# An antibody Fv against SwrAA, substitution by substitution

The starting design was an antibody Fv modelled against the Bacillus swarming motility protein SwrAA, its loops resting on target helices and the loops beside them. All structures and effects described here came from computation, not from experiment.

Target sequence (possibly one domain of the protein): MGKKSSTIRKKIFEQLFQEMKKRDNSLHLSNVRVYKGVQFFCIYLANYTEIKHIDEICKIVIEDFFQYLLNNQKQNGMSLSDMKKTISAIQEITNVSSCEHLFDFSLSNLSLWAKLK

Starting Fv: VH: QVQLQQPGAELVKPGASVKLSCKASGYTSNGYYMNWVKQRPGQGLEWIGNVFPGYGDINYNEKFKNKATLTVDTSSSTAYMQLSSLTSDDSAFYYCVRSQYIIFDYWGQGTLVTVSA VL: EIVMTQAAPSVPVTPGESVSISCRSSKSLRGAGGSSRLNWFLQRPGQSPQLLIYRASNRASGVPDRFSGSGSETAFTLRTSRVEAEDVGVYYCMQNLDYPLTFGSGTKLELK

Predicted starting complex, target first:
């Protein structure tokens, strides 16, 4: 789990989330469920990764977070719809290109749906 | 094309210091750590530490905290590692390695440091 | 500090054979999402290490599909099918869960 103190984790969370708010040009965070989902992402990063800066967020980070959400669905209370909206918002705010084949939630994306079961 | 250029060899005297360079090209450095790894000839690998350019974040393996000093010059895209108070135990290859999150994808060719009277 | 153990210092192999290389960690490498923070590298003679596998089972870009990784928690395996001459070298596992990052001692793959 994390080796960082709770004070350090809280500082990292605050730093990450403030930067996410600054970069939210399309106002994704005006949606309450997306707001909570992006908060949860920043908490996840602070608690379970060495990530401190928004520029460290890449495709693989977002993939690992999505797998975390799936593995902990009962505990996090997020529907699949909430997960999809949250991931899409994270991709846009962090500018992780969808051209890199990150996540396409269309019904035609068979490889993604296989991962979801 | 990602390249990490390191000088091939350094010959130094015991008790002196040496400053090793790693010039990065072919990518933007924001979002990537530069790591340093030691390998004595015919031996395994030891992680020394890393630096995140632009933010000044530095992490050291405690074993090397009093031996190595990591810096970066963002204007020249060059990472540096200074090794101090050199002894024969410091004779080794020293690699710079780019990482993003958990991915260590490009290694420099390494600099062979030889400490000889 | 997480200790990485590669019990076999070398593995002799005939070209075309399949071979497995083992790595163990002193602590579970399972990240919060269930993926393992384990990388595999190949260091060919006279070269710097090259990334083969990340997250225990994902091939790095440009790595032939004859390489595969498996395992979880504390026990991991790198497998290469149909060994070729270019596969000769020293294979290292590395954990990227906690600082300091640590490597296994290496397993040398040698042609018989």
């Amino acid at each position: 789990m994390g080796k960082k103190s709770s004070t350090i984790r809280k500082k990292i969370f605050e730093q990450l989330f403030q930067e996410m708010k600054k970069r939210d040009n399309s106002l994704h965070l005006s949606n309450v469920r997306v707001y909570k989902g992006v908060q949860f992402f920043c908490i996840y990063l602070a608690n379970y990764t060495e990530i401190k800066h928004i520029d460290e967020i890449c495709k693989i980070v977002i993939e690992d977070f999505f797998q975390y959400l799936l593995n902990n669905q009962k505990q996090n209370g997020m529907s699949l719809s909430d997960m999809k909206k949250t991931i899409s918002a994270i991709q846009e705010i962090t500018n992780v290109s969808s051209c890199e084949h990150l996540f396409d939630f269309s019904l035609s994306n068979l490889s993604l749906w296989a991962k979801l079961k | 094309q990602v390249q990490l250029q390191q000088p091939g060899a350094e010959l130094v005297k015991p008790g002196a210091s040496v400053k090793l360079s790693c010039k990065a090209s072919g990518y933007t450095s924001n979002g990537y750590y530069m790591n340093w790894v030691k390998q004595r000839p015919g031996q395994g690998l030891e992680w020394i530490g890393n630096v995140f350019p632009g933010y000044g974040d530095i992490n050291y393996n405690e074993k090397f905290k009093n031996k190595a000093t990591l810096t970066v010059d963002t204007s020249s895209s060059t990472a540096y590692m200074q090794l101090s108070s050199l002894t024969s135990d410091d004779s080794a290859f020293y690699y710079c390695v780019r990482s993003q999150y958990i991915i260590f994808d490009y290694w420099g060719q390494g600099t062979l440091v030889t400490v000889s009277a | 500090e997480i200790v990485m153990t590669q019990a076999a210092p070398s593995v002799p192999v005939t070209p075309g054979e399949s071979v497995s290389i083992s790595c163990r960690s002193s602590k579970s490498l399972r990240g919060a999402g269930g993926s393992s923070r384990l990388n595999w590298f190949l260091q060919r003679p006279g070269q710097s290490p090259q990334l083969l596998i990340y997250r225990a089972s994902n091939r790095a870009s440009g790595v032939p599909d004859r390489f595969s990784g498996s395992g979880s928690e504390t026990a991991f395996t790198l497998r290469t099918s149909r060994v070729e001459a270019e596969d000769v070298g020293v294979y290292y596992c590395m954990q990227n869960l906690d600082y300091p990052l640590t490597f296994g001692s290496g397993t040398k793959l040698e042609l018989k």

Residues are numbered sequentially along each chain, and those marked heavy or light belong to the antibody.

Heavy Tyr101, in CDR-H3, lay against target Ile51, Ile60, Val61 and Asp64, hydrogen bonding to the aspartate. Heavy Tyr33, Phe52, Tyr55 and Asp57 covered the patch formed by target His53, Asp55 and Glu56. Light Ala32 sat against target Tyr48 and Tyr68, while light Arg55 formed salt bridges with target Glu63 and Asp64.

Each trial was built on, and compared with, the best design so far, called the parent.

## CDR-H3, CDR-L1 and neighbouring loops

Trial 1 combined heavy G31L, heavy Y101W and light G33D, and the modelled interaction got much weaker. In the parent, heavy Gly31 grazed target Asp55 and Glu56, and the backbone of light Gly33 hydrogen bonded to target Asn71. The variant could not be placed reliably, so its contacts are unknown. All three residues grew, making crowding plausible, and tryptophan also lacks the tyrosine hydroxyl suited to target Asp64.

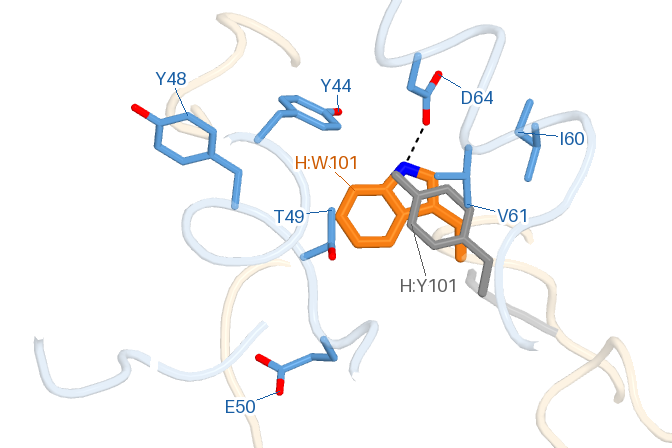
Heavy Y101W near target Ile60, Val61 and Asp64, with the old side chain in gray, the new one in orange and target residues in blue. Dashes in these pictures mark polar contacts in a single prediction; the discussion ignores those that don't recur across predictions.

Trial 2, with light A32G, R37Y and N96D, was computed to be highly unfavorable. Light Arg37 had only brushed target Tyr48, and light Asn96 had no lasting contact. Glycine removed the methyl group that light Ala32 offered the target tyrosines, but no dependable arrangement emerged to show which substitution mattered.

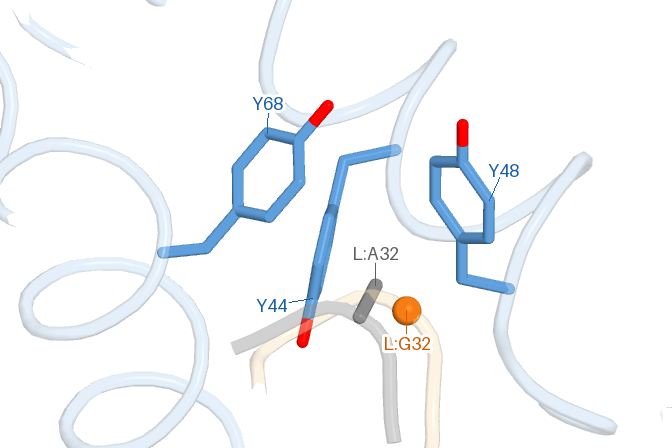
Light A32G beside target Tyr44, Tyr48 and Tyr68.

In trial 3, heavy G31Y with light A32I and G33F had a large negative predicted effect. The binding geometry was again uncertain. CDR-L1 had approached target Tyr48, Tyr68 and Asn71 through two very small residues, so isoleucine and phenylalanine may have been too bulky there.

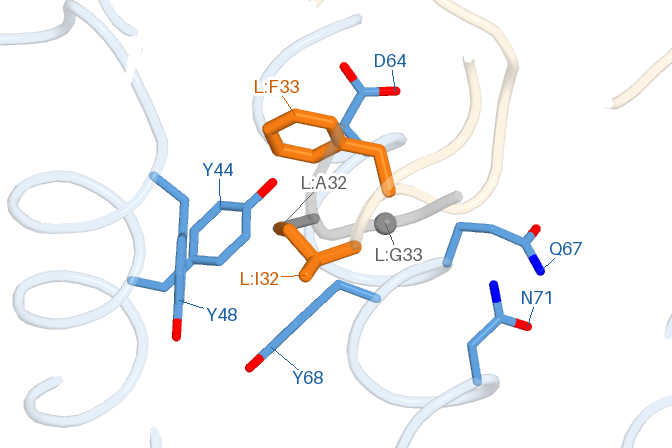
Light G33F and A32I with target Tyr48, Gln67, Tyr68 and Asn71.

Trial 4 introduced heavy Y33R, heavy Y101D and light A32P, leaving the modelled interaction far weaker. No trustworthy complex was obtained. One likely cost was the exchange of the heavy Tyr101 ring for a short carboxylate, which would cover little of the hydrophobic patch and could repel target Asp64.

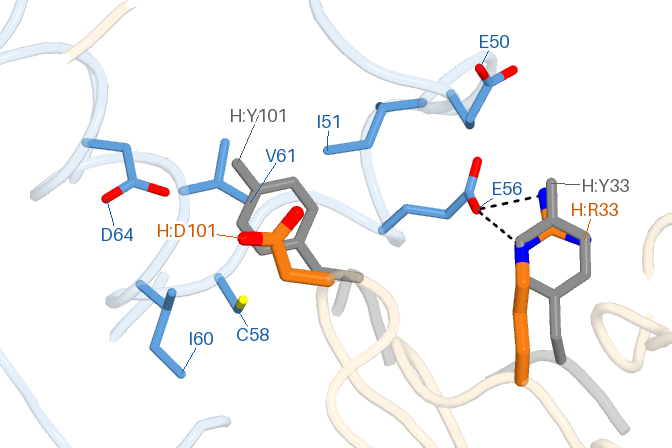
Heavy Y101D and Y33R with target Glu56, Ile60, Val61 and Asp64.

Heavy Y101G and light Y99E, paired in trial 5, were computed to be very unfavorable. The Fv had no convincing placement, so any explanation rests on the parent's contacts. Glycine removed the entire side chain of heavy Tyr101, and glutamate put a negative charge where light Tyr99 had skimmed target Glu50.

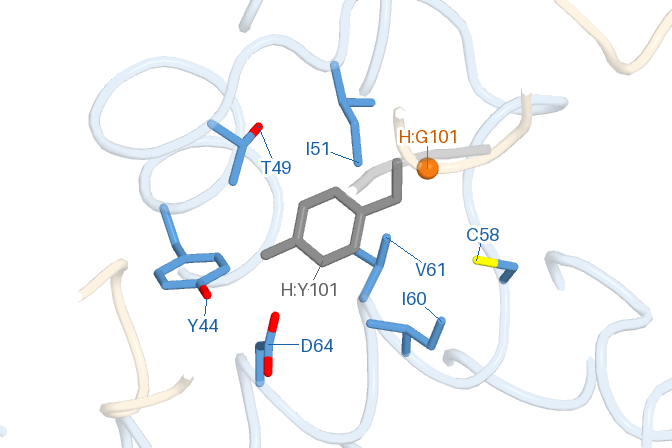
Heavy Y101G among target Ile51, Ile60, Val61 and Asp64.

## The target stretch from Glu50 to Glu56

Trial 6 combined heavy Y33R with light D98E, and the modelled interaction got much stronger. In CDR-H1, heavy Tyr33 had touched and hydrogen bonded to target Glu56, whereas arginine formed a salt bridge with it. Light Glu98 stayed peripheral, adding faint contacts with target Gly2 and Glu50 to an existing one with Met1. The new charge pair was the likelier source of the gain, although neither substitution was tested alone. Heavy Y33R had also appeared in trial 4, which shows how little a failed combination says about each member. This variant became the parent.

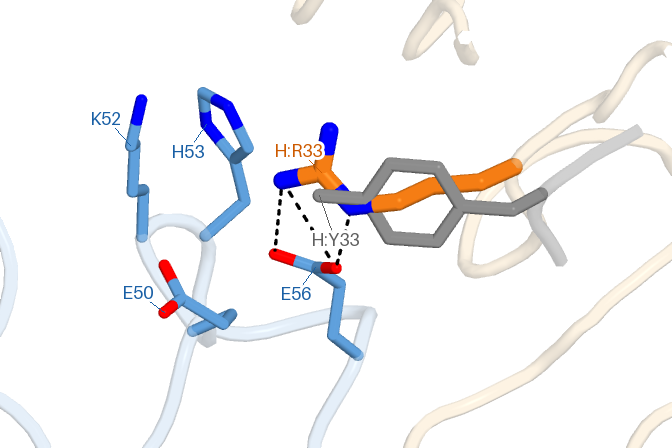
Heavy Y33R with target Glu50, Lys52, His53 and Glu56.

For trial 7, heavy F52T, Y55H and Y101R, the predicted effect was strongly negative. Heavy Arg101 formed a salt bridge with target Glu50 but gave up the tyrosine's contacts with Ile51, Cys58 and Asp64. Heavy Thr52 lost most of the packing that phenylalanine had made against target His53 and Glu56, while heavy His55 gained a hydrogen bond to target Asp55. The added polar contacts apparently could not repay the loss of two well-seated rings.

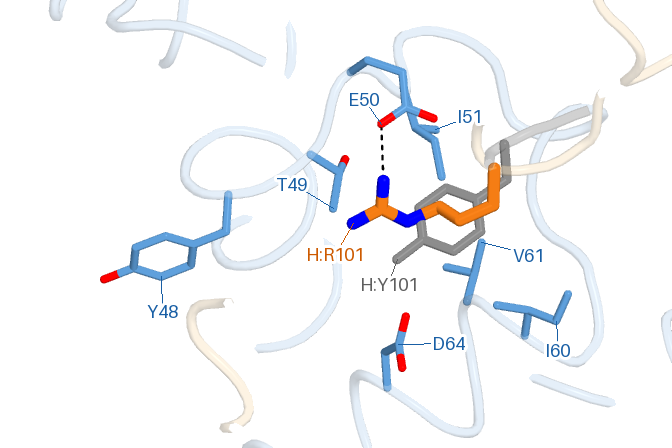
Heavy Y101R with target Glu50, Ile51, Ile60 and Asp64.

Trial 8 brought in heavy I58A with light L97F and Y99L, a set computed to be favorable. In CDR-L3, light Phe97 settled against target Met1, which leucine had scarcely reached. Light Leu99 kept the packing against target Glu50 that tyrosine made in this parent, and heavy position 58 had no stable contact before or after. The larger nonpolar surface at Met1 may explain the gain. All three substitutions were carried forward.

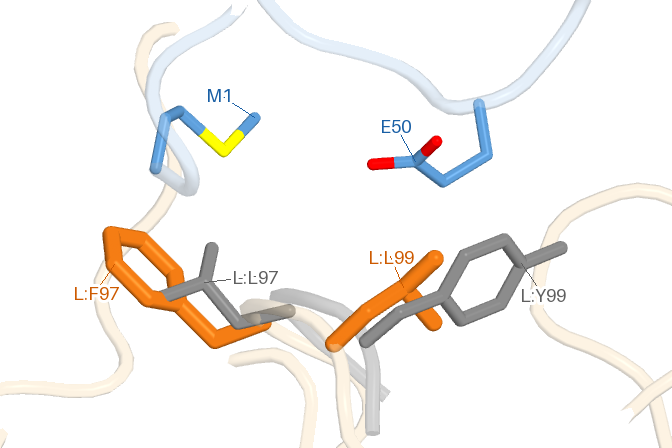
Light Y99L and L97F beside target Met1 and Glu50.

With heavy G31P, heavy Y55H and light N58R in trial 9, the modelled interaction got weaker. Heavy Pro31 still only grazed target Asp55 and Glu56, heavy His55 still lay against target His53, and light position 58 remained out of steady contact. Heavy Asn30 even gained packing against target Asp55. The contacts do not explain this loss.

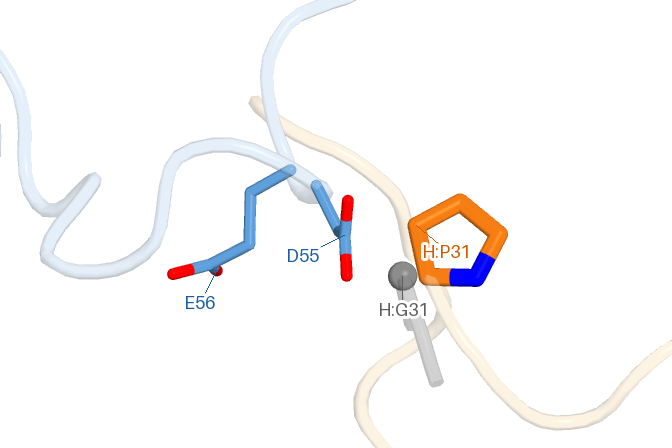
Heavy G31P next to target Asp55 and Glu56.

## The target helices around Tyr48 and Asp64

Trial 10 paired heavy Y101E with light A32W, and the predicted effect was sharply negative. No reliable structure resulted. Glutamate probably suited the hydrophobic patch beside target Asp64 poorly, and tryptophan may not have fitted where light Ala32 met target Tyr48 and Tyr68.

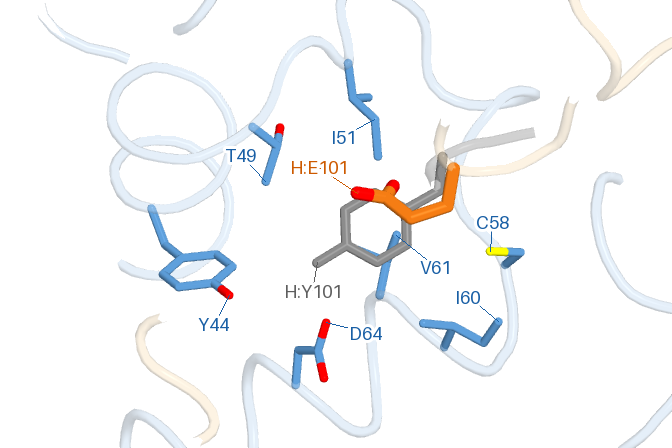
Heavy Y101E among target Thr49, Ile51, Val61 and Asp64.

Heavy F52H with light A32P and R37Y made up trial 11, whose predicted effect was positive. Heavy His52 preserved ring packing against target His53 and Glu56 and added a hydrogen bond to Asp55. Compact light Pro32 kept contact with both target tyrosines. Light Tyr37 exchanged arginine's hydrogen bond to the target Tyr48 backbone for one to Asp64, and rested against Met1 and Asp64.

Elsewhere, the heavy Gly31 backbone gained a hydrogen bond to target Asp55, while heavy Asp57 lost a salt bridge with target Lys52. Rings that both pack and hydrogen bond plausibly outweighed that loss, though the credit cannot be divided. The parent took on all three substitutions.

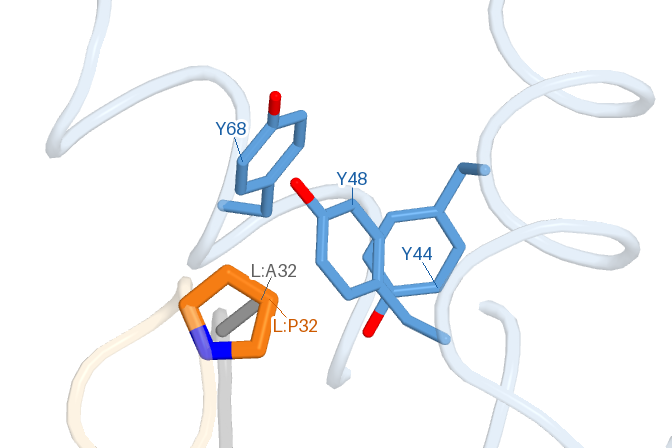
Light A32P beside target Tyr44, Tyr48 and Tyr68.

Trial 12 joined heavy Q100N to the light reversions Y37R and L99Y, and was computed to be unfavorable. Heavy Asn100 still touched target Cys58, and light Tyr99 still touched target Glu50. The clearest difference was at light Arg37, which returned to the target Tyr48 backbone and let go of Asp64. This suggests, without isolating it, that tyrosine contributed there.

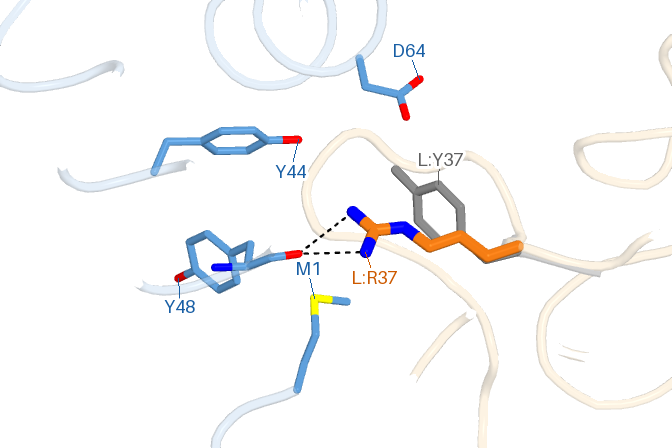
Light Y37R with target Met1, Tyr48 and Asp64.

After heavy Q100D, heavy Y101H and light F97L in trial 13, the modelled interaction was much weaker. Heavy Asp100 kept its contact with target Cys58. Heavy His101 retained target Thr49, Ile51 and Val61 but no longer reached Cys58, Ile60 or Asp64. Light Leu97 lost the packing and backbone hydrogen bond that phenylalanine had made with target Met1. Both smaller side chains seem to have left useful surface uncovered.

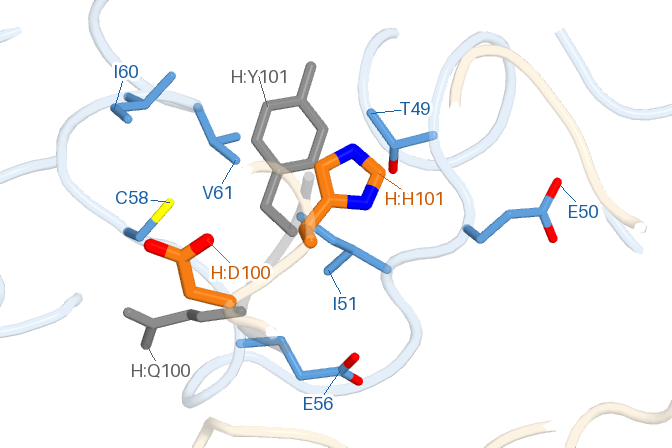
Heavy Y101H and Q100D with target Thr49, Ile51, Cys58 and Val61.

## CDR-H1, CDR-L2 and the target's acidic residues

Trial 14, heavy G31H with light R55Y, had a negative predicted effect. Light Tyr55 touched target Ile60 and hydrogen bonded to Asp64, but the salt bridges with Glu63 and Asp64 were gone. Heavy His31 bonded to the target Asp55 backbone, replacing the bond made by glycine's own backbone. Losing a positive charge beside two carboxylates is a reasonable explanation.

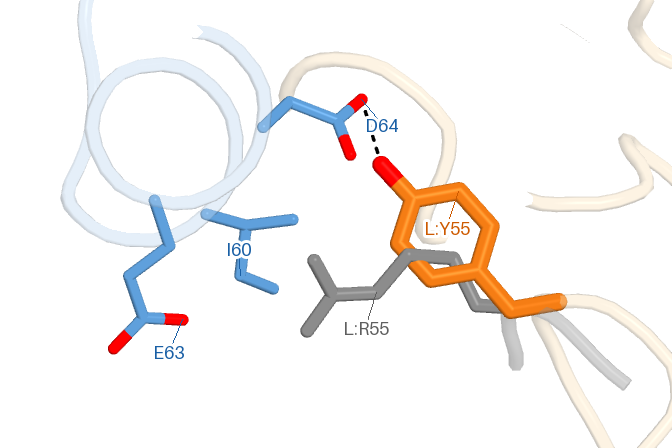
Light R55Y with target Ile60, Glu63 and Asp64.

In trial 15, heavy G31D and R33Y with light F97Y were computed to be highly unfavorable. Heavy Asp31 placed a negative charge near target Asp55, and heavy Tyr33 touched target Glu56 without the salt bridge. Hydrogen bonds from heavy His52 to target Asp55 and from heavy Asn59 to target Lys52 also disappeared. Light Tyr97 preserved the contacts with target Met1, so the poorer charge match of CDR-H1 was the probable cause.

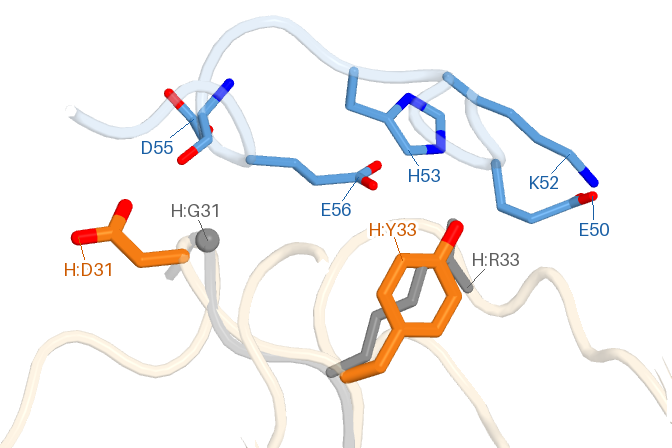
Heavy R33Y and G31D with target Lys52, Asp55 and Glu56.

## The interface as a whole

The best design came from trial 11, with a modelled interaction far stronger than at the start. It carried heavy Y33R, F52H and I58A, and light A32P, R37Y, L97F, D98E and Y99L.

Final Fv: VH: QVQLQQPGAELVKPGASVKLSCKASGYTSNGYRMNWVKQRPGQGLEWIGNVHPGYGDANYNEKFKNKATLTVDTSSSTAYMQLSSLTSDDSAFYYCVRSQYIIFDYWGQGTLVTVSA VL: EIVMTQAAPSVPVTPGESVSISCRSSKSLRGPGGSSYLNWFLQRPGQSPQLLIYRASNRASGVPDRFSGSGSETAFTLRTSRVEAEDVGVYYCMQNFELPLTFGSGTKLELK

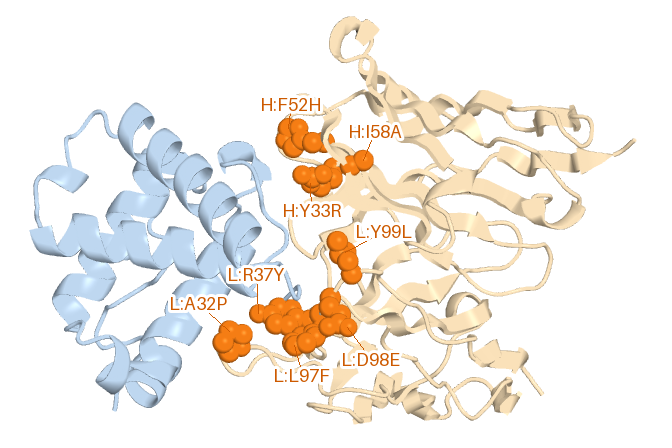
The final complex, with the target in pale blue, the Fv in pale orange and side chains that differ from the start as orange spheres.

Because substitutions always came in groups, preferences at single positions are inferences. The predictions favored tyrosine at heavy 101, spanning target Ile51, Ile60 and Val61 while hydrogen bonding to Asp64. Every variant that replaced it, whether with Trp, Asp, Gly, Arg, Glu or His, fared far worse.

Around that anchor, they favored arginines facing acidic residues: heavy 33 at target Glu56, and light 55 at target Glu63 and Asp64. They also favored hydrogen-bonding rings at heavy 52 and light 37, an aromatic side chain at light 97 against target Met1, and compact alanine or proline at light 32.

The predictions argued against replacing the glycines at heavy 31 and light 33, adding bulk at light 32, placing carboxylates beside the target's own, or giving up aromatic packing to gain a polar contact.